A minibinder for the DNA repair protein RecO

A phenylalanine on a loop marks this site on RecO from an unclassified Fluviicola. Around it lie a pair of prolines, helices bearing nonpolar side chains, and an arginine on a strand.

The target sequence, possibly one domain of the protein, is: MKFQDRGIVLSRSAYSETSLIVTLFTESFGVQTFLFQGAKKKKGLVLFPLATVDITFYRRTDSQMGKLTEIVLAESLNELPFDPVKSSLCFFIVELLQKTQQQGNKETALFYFVWQEAVWLNHTNELTNYPIWFLGAYTRFCGITPAVEQTAPTVFDIKEGKLTTIRPNHPEYIEDTAIHWLEPMLMEDKIAFLSLAIPKSDRTSLLAHWLNYYSLHLNGMRTLKSIEIIRTIFQ

The starting binder, of 81 residues, is: MSEEIIEKAIELVKKFLGDDDLKLIFINDFIAEYDGKTFYVVNMLFKDEDGDSIFVQVQYEKNGDLLVKLFAKFSNFELRR

Folding the sequences together gives this model.
């Protein structure tokens, strides 16, 4: 019927001369796609990636698409859309969500995590390590968080999802100097990790390592458009 | 977003950078509000003939009364925010 909910903006596309299709990560109903009639003529329209909003919509329980009637900012996030670096990170997060999350599944813990990240990202200056940190933190919402089996690990077994010192009997592992940053990424707090002076070459390797890991465990990860943008900005 | 706005953003970047041979690799566009005004925001990744990448953001105010440009950088060529 009629609903009021919180949402996080993911994407939009044109539907007609006056209307849009809008995809939102909603608090109550997971990722949902809406028809927004007359959207192109509305004032105060908020449709940037990761915008945190309050929404009003109509939905039938047997319908594939709801009708969005109202969308307004819940948080003032003025840097996200107008800072090129932050907007690229917003797109990266949105693309990762859309590639890894099933539409319609209620994901309350993930919703709050992404909401808090949008607010934090808007106000932070600690961006250098953020893409690598986010990929590490996001593994728990995909059920693929690597286990830290040994202190000071030298091997990332991407098949078994393990950080260890013992080379496995299979070829699906990584063994380079950048691996030592994964332990603090997974075990230390967010702010401590984001403040580390990680060399550029290690950041490049870590991004590639996470992408290999995600691709091995999840489908569709080779098609992330935002990765080339992240490489360009952060490497 | 209208194809006209996107085409204008691409031409603006090529003129600003002085390079008509830039290849558009990726575009992400959206609508945002600032100070009661609506903007079309266009993020673009280009490659030059040497394979170097350039990331640029262009901002257009919706009513067309004012064009606001912001450029950002990466790689071996850097634009200011």
């Amino acid at each position: 019927m009629k609903f009021q909910d919180r949402g996080i903006v993911l994407s939009r596309s044109a539907y007609s001369e006056t209307s849009l299709i809008v995809t939102l990560f909603t608090e109550s109903f997971g990722v949902q796609t809406f028809l927004f009639q007359g959207a192109k003529k509305k004032k105060g329209l908020v449709l940037f990636p990761l915008a945190t909003v309050d929404i009003t919509f109509y939905r039938r329980t047997d319908s594939q698409m709801g009708k969005l009637t109202e969308i307004v900012l819940a948080e003032s996030l003025n840097e996200l859309p107008f800072d090129p670096v932050k907007s690229s990170l917003c797109f990266f997060i949105v693309e990762l969500l859309q590639k890894t999350q099933q539409q319609g599944n209620k994901e309350t813990a993930l919703f709050y995590f992404v909401w808090q990240e949008a607010v934090w990202l808007n106000h932070t200056n600690e961006l250098t390590n953020y893409p690598i940190w986010f990929l590490g933190a996001y593994t728990r919402f995909c059920g693929i968080t690597p286990a830290v089996e040994q202190t000071a690990p030298t091997v990332f077994d991407i098949k078994e999802g393990k950080l260890t010192t013992i080379r496995p009997n299979h070829p699906e592992y990584i063994e380079d100097t950048a691996i030592h940053w994964l332990e603090p990424m997974l075990m230390e707090d967010k702010i401590a990790f984001l403040s580390l002076a990680i060399p550029k070459s290690d950041r490049t390797s870590l991004l590639a390592h996470w992408l290999n890991y995600y691709s091995l465990h999840l489908n569709g990860m080779r098609t992330l458009k935002s990765i080339e943008i992240i490489r360009t900005i952060f490497q | 977003m209208s194809e006209e706005i996107i085409e204008k953003a691409i031409e603006l970047v090529k003129k600003f950078l002085g390079d008509d041979d830039l290849k558009l690799i990726f575009i992400n566009d959206f609508i945002a509000e600032y100070d009661g005004k609506t903007f079309y925001v266009v993020n673009m990744l280009f490659k030059d003939e040497d394979g170097d990448s350039i990331f640029v953001q262009v901002q257009y105010e919706k009513n067309g009364d004012l064009l606001v440009k912001l450029f950002a950088k990466f790689s071996n060529f850097e634009l200011r925010r």

Every structure and binding verdict here comes from computation, with nothing measured. The binder presents four strands to the target. Its first strand reaches target R12, F48 and P49, its aromatic side chains gather around target F82, and its third strand crosses target P84 and I229. Each candidate changes the incumbent, the best design so far, and is compared with it.

1. Is the N43Y and A72F candidate predicted to bind more strongly or more weakly than the incumbent? Much more weakly. On the second strand, the new tyrosine keeps the asparagine's hydrogen bond to target S87 and adds packing on P84 and F91. On the fourth, phenylalanine loses the alanine's contact with target P84, and elsewhere binder K47 loses its salt bridge to target E228. The larger rings may disturb the fit, though neither is tested alone.

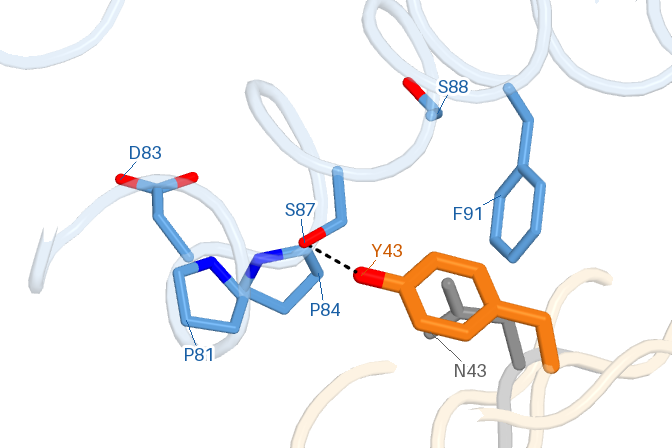
N43Y near target P84, S87 and F91, with the old side chain in gray, the new one in orange and target residues in blue. Here and below, any dashes link polar atoms that lie close in one sampled model; the discussion ignores those that don't recur across predictions.

2. What do D29N and Q57M do to predicted binding? They leave it about the same. On the first strand, asparagine replaces a salt bridge to target R12 with a hydrogen bond. On the third, methionine gives up the glutamine's hydrogen bonds to target S87 and the P81 backbone but packs on F82 and P84. Nonpolar contact may offset the polar losses.

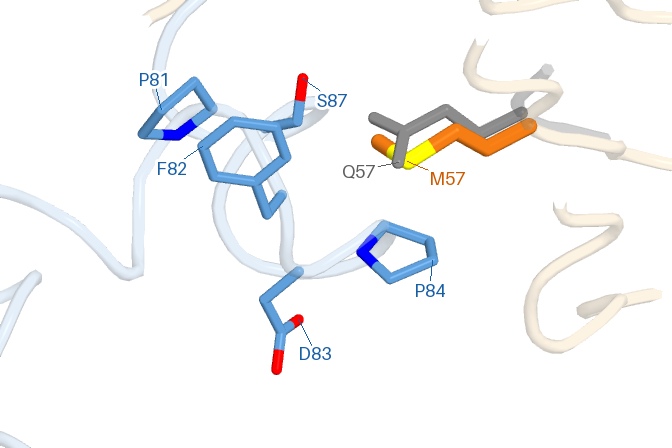
Q57M beside target P81, F82, P84 and S87.

3. Is F55I expected to strengthen or weaken the complex? It does neither. This third-strand position still packs on target P84, I229 and I233, exchanging S88 for T232, while neighboring contacts rearrange. A smaller hydrophobic side chain seems enough for this largely nonpolar patch.

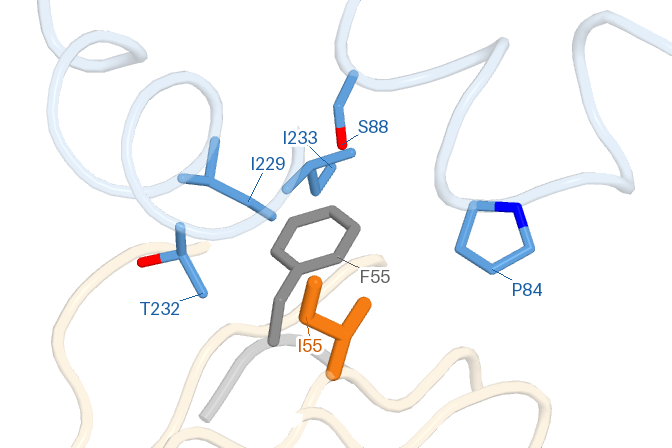
F55I among target P84, S88, I229, T232 and I233.

4. After F39L and L45M, does predicted binding go down? Yes, sharply. Both second-strand positions keep their partners: target F82 for binder 39, and target E228, I229 and T232 for binder 45. Binder Y34 loses touch with target N78, but the contacts do not explain so large a drop.

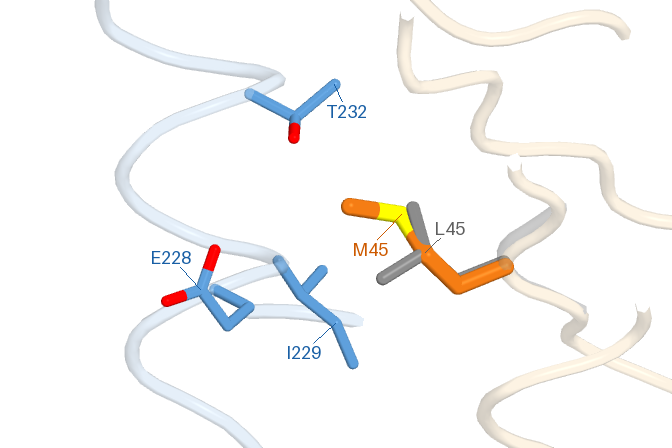
L45M against target E228, I229 and T232.

5. Would you keep or drop M1L with K47E? Either would do, as predicted binding hardly shifts, and the incumbent stays. The binder's first residue only grazes target R12 in both forms. Reversing the charge on the second strand removes the salt bridge to target E228, which therefore looks dispensable.

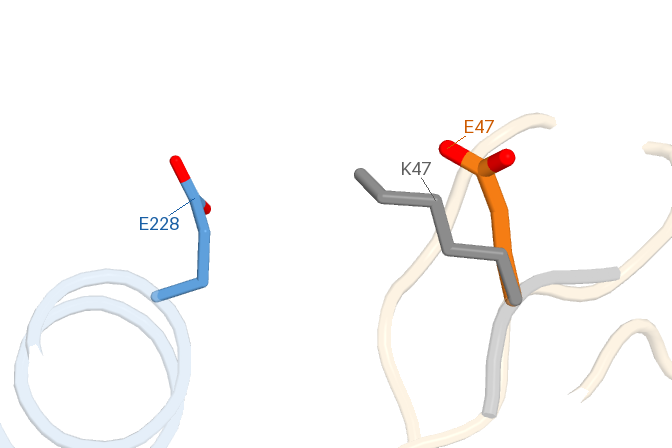
K47E near target E228.

6. Is predicted binding enhanced by K73Y? Yes, and this candidate becomes the incumbent. The fourth-strand lysine has no steady target contact, whereas tyrosine packs on target P84, V85 and I233. Binder F71 also reaches P84, while binder F55 leaves P84 and S88 for T232. The gain probably comes from a broad ring covering nonpolar surface that lysine leaves unused.

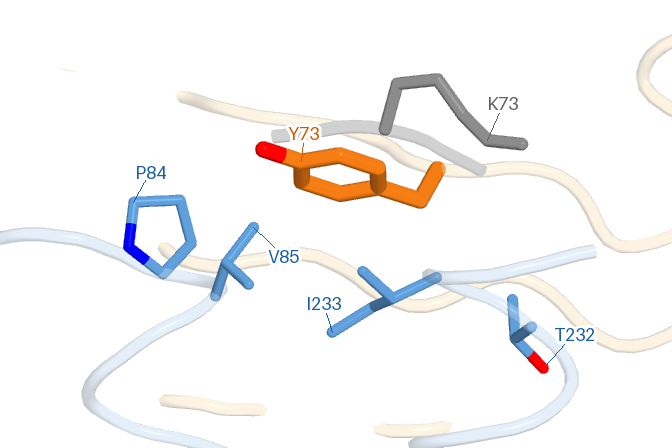
K73Y beside target P84, V85, T232 and I233.

7. Is the Q57I candidate a stronger or weaker binder in the model? Far weaker. Isoleucine packs on target P84 as glutamine does, but binder V41 loses target F82 and binder N43 loses its hydrogen bond to target S87. Since methionine is tolerated here in candidate 2, the trouble may be branching close to the backbone more than loss of polarity.

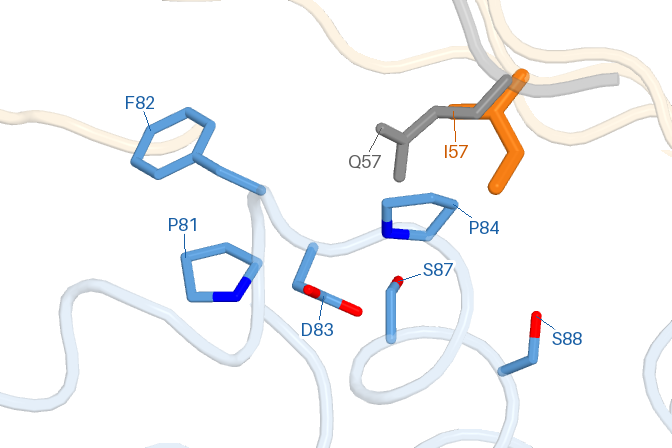
Q57I near target F82, P84 and S87.

8. What consequence do F71Y and S75N have for computed binding? Essentially none, so neither is carried forward here. The fourth-strand ring packs on target P84 with or without a hydroxyl. Binder position 75, in a loop, only brushes target T232 as either residue.

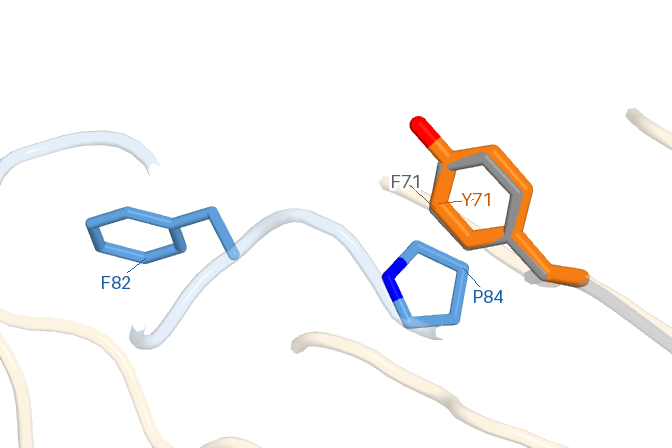
F71Y beside target F82 and P84.

9. Do N28A and Q57K strengthen or weaken the modeled complex? They weaken it greatly. First-strand alanine still packs on target F91. Lysine keeps P84, adds F82, and hydrogen bonds to target S87 and the P81 backbone, and new contacts appear elsewhere too. These gains do not explain the result. Partly burying a charge could be costly, but N28A may also be responsible.

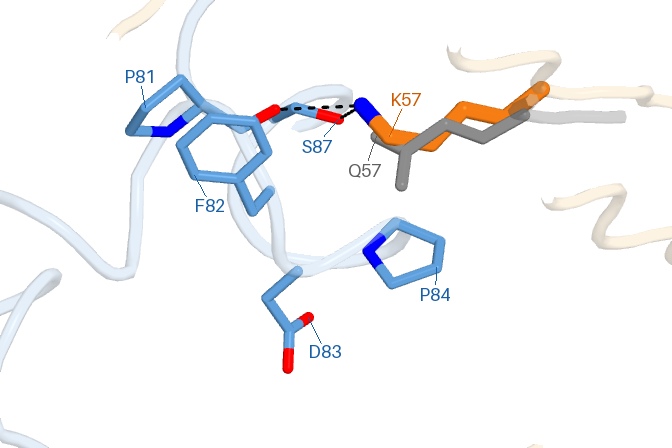
Q57K among target P81, F82, P84 and S87.

10. With Q57G and Y73I, does expected binding fall? Yes, a long way. Glycine has no side chain to pack on target P84, and isoleucine keeps I233 but loses P84 and V85. Both changes uncover the same proline, a plausible cause, though their shares cannot be separated.

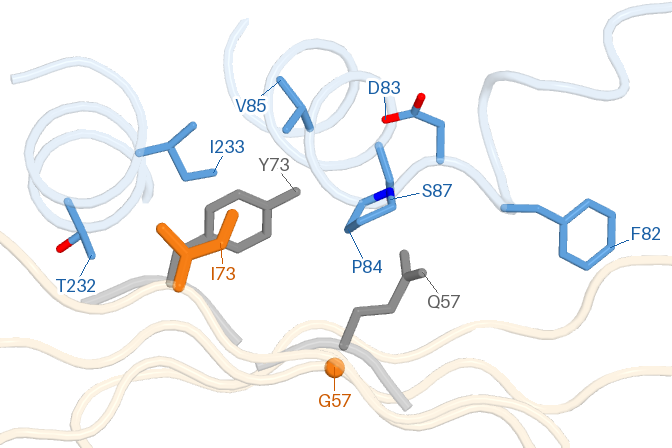
Y73I and Q57G near target P84, V85, S87 and I233.

11. Is the candidate with D29N and F39E one to keep or drop? Drop it, because predicted binding suffers badly. Asparagine loses the aspartate's salt bridge and backbone hydrogen bond to target R12. Glutamate still touches target F82, but puts a charge against a nonpolar ring. D29N is tolerated in candidate 2, which casts suspicion on F39E, although there the asparagine still bonds to R12.

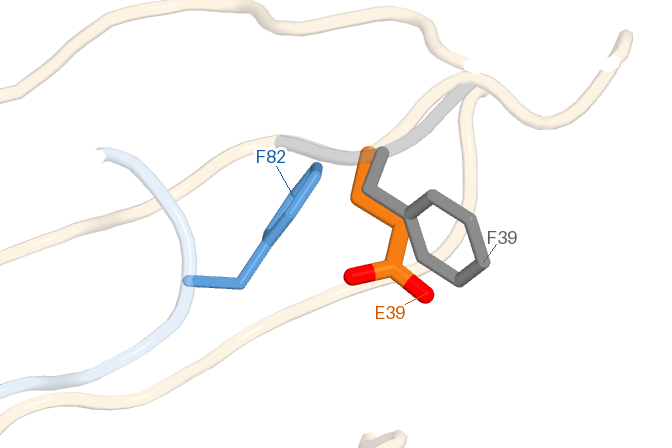
F39E against target F82.

12. Do F26D and F71Y enhance predicted binding? No, it is essentially unaltered, and the incumbent stays. First-strand aspartate loses the ring's packing on target F91 and I229 but keeps K225, whose positive charge may compensate. Binder Y71 again rests on target P84.

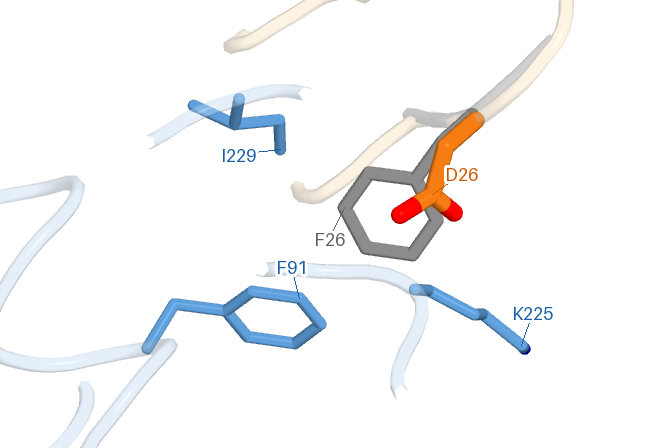
F26D near target F91, K225 and I229.

13. Do F30W and F71Y make a stronger or weaker binder, by prediction? A stronger one, and both pass into the new incumbent. First-strand tryptophan keeps the packing on target F48, P49 and P81, extends to S87, and hydrogen bonds to the P81 backbone. Binder Y71 stays on target P84, and binder Y73 gains target T232. Tryptophan's larger ring and NH donor offer a plausible explanation, but neither change is tested alone.

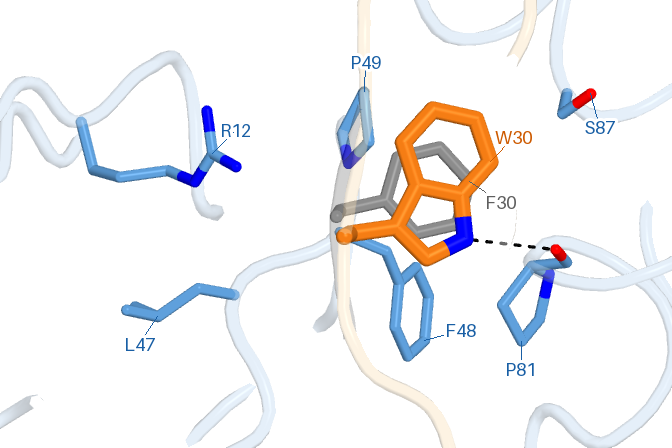
F30W among target F48, P49, P81 and S87.

14. What effect does S75N have on modeled binding? None to speak of. The loop serine only skims target T232 and Q235, while asparagine brings a backbone hydrogen bond to Q235. A bond to the very end of the target chain may be too peripheral to matter.

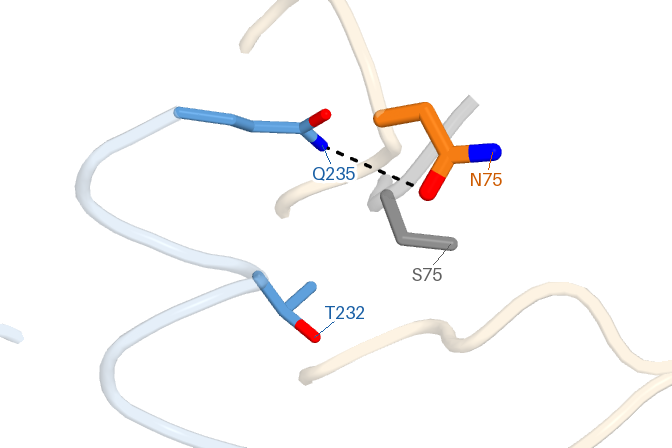
S75N near target T232 and Q235.

15. Are Q59F and Y73V predicted to strengthen or weaken the complex? They weaken it severely. Third-strand phenylalanine trades a hydrogen bond to the target F82 backbone for packing on that residue. Valine keeps only target I233, losing P84, V85 and T232. The binder shifts, and its W30 moves from target P81 and S87 toward V9, S11 and L47. Either change could have loosened the original placement.

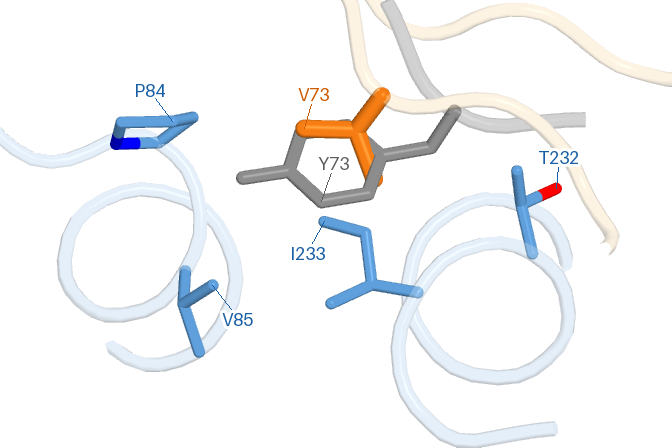
Y73V beside target P84, V85, T232 and I233.

16. After F39M and F74W, does computed binding go down? No, it stays level. Methionine keeps the packing on target F82, suggesting that a flexible nonpolar chain can stand in for the ring. Fourth-strand position 74 bonds to target Q235 through the backbone, which tryptophan does equally well. Binder Y34 loses target N78 as in candidate 4, so that loss alone is unlikely to explain the earlier drop.

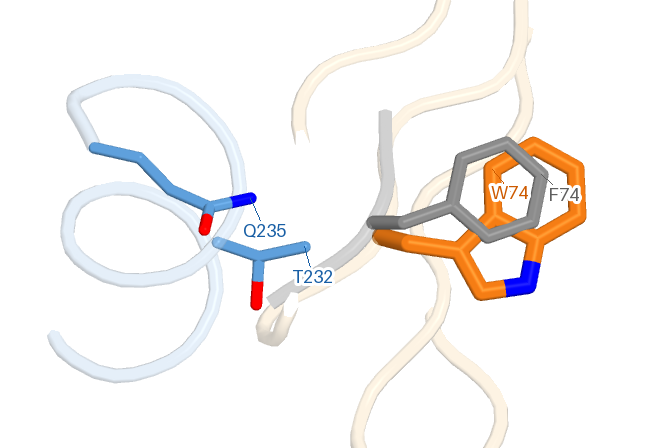
F74W near target T232 and Q235.

17. Would you keep or drop I31M? It makes little difference to predicted binding, and the incumbent stays. First-strand isoleucine only grazes target L45. Methionine packs on target G44, and binder T38 gains target L45, but contact with this outlying loop seems to add little.

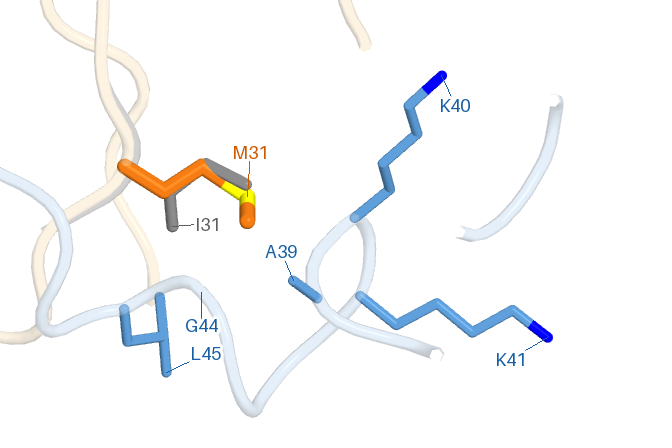
I31M near target G44 and L45.

18. Is expected binding enhanced by I31M together with E78S? No, it remains much the same. Methionine now packs on target G44 and L45, and binder E33 and T38 also reach target L45. Binder position 78, in a loop, has no steady contact as glutamate or serine. Extra packing at this edge again brings no evident benefit.

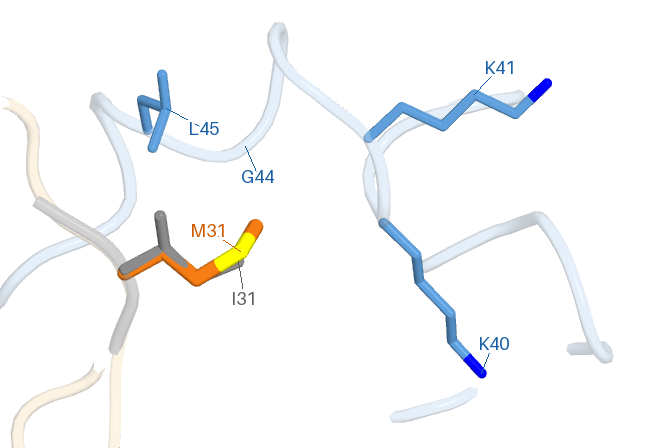
I31M beside target K41, G44 and L45.

The best design overall is candidate 13, which carries F30W, F71Y and K73Y. It is predicted to bind better than the start, and its modeled interface is confident.

Its sequence is: MSEEIIEKAIELVKKFLGDDDLKLIFINDWIAEYDGKTFYVVNMLFKDEDGDSIFVQVQYEKNGDLLVKLYAYFSNFELRR

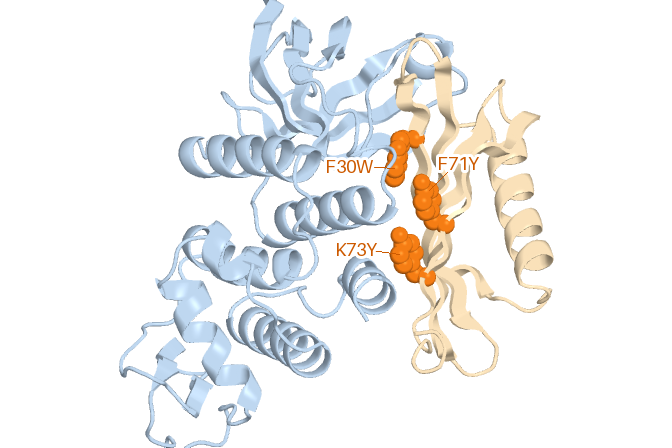
The whole final complex, with the target in pale blue, the binder in pale orange and side chains that differ from the start as orange spheres.

The predictions favor a binder that covers the target's P81 to S87 stretch and the nearby helix at I229 to I233. The clearest preference is for tyrosine at binder 73, spanning target P84, V85, T232 and I233. The best design pairs tryptophan at binder 30, against target F48, P49 and P81, with tyrosine at binder 71, against target P84. Target F82 appears to suit nonpolar partners, with phenylalanine or methionine at binder 39, and binder 55 accepts phenylalanine or isoleucine. Glutamine at binder 57 and 59 and asparagine at 43 supply hydrogen bonds to target S87 and the F82 backbone, while binder D29 pairs with target R12.

The predictions argue most directly against isoleucine at binder 57. Less certainly, since these come in pairs, they disfavor lysine or glycine at 57, small branched residues at 73, glutamate or leucine at 39, and added bulk at 43 and 72. Binder positions 26 and 47 look tolerant, and extra contacts with target G44, L45 or Q235 bring no predicted gain.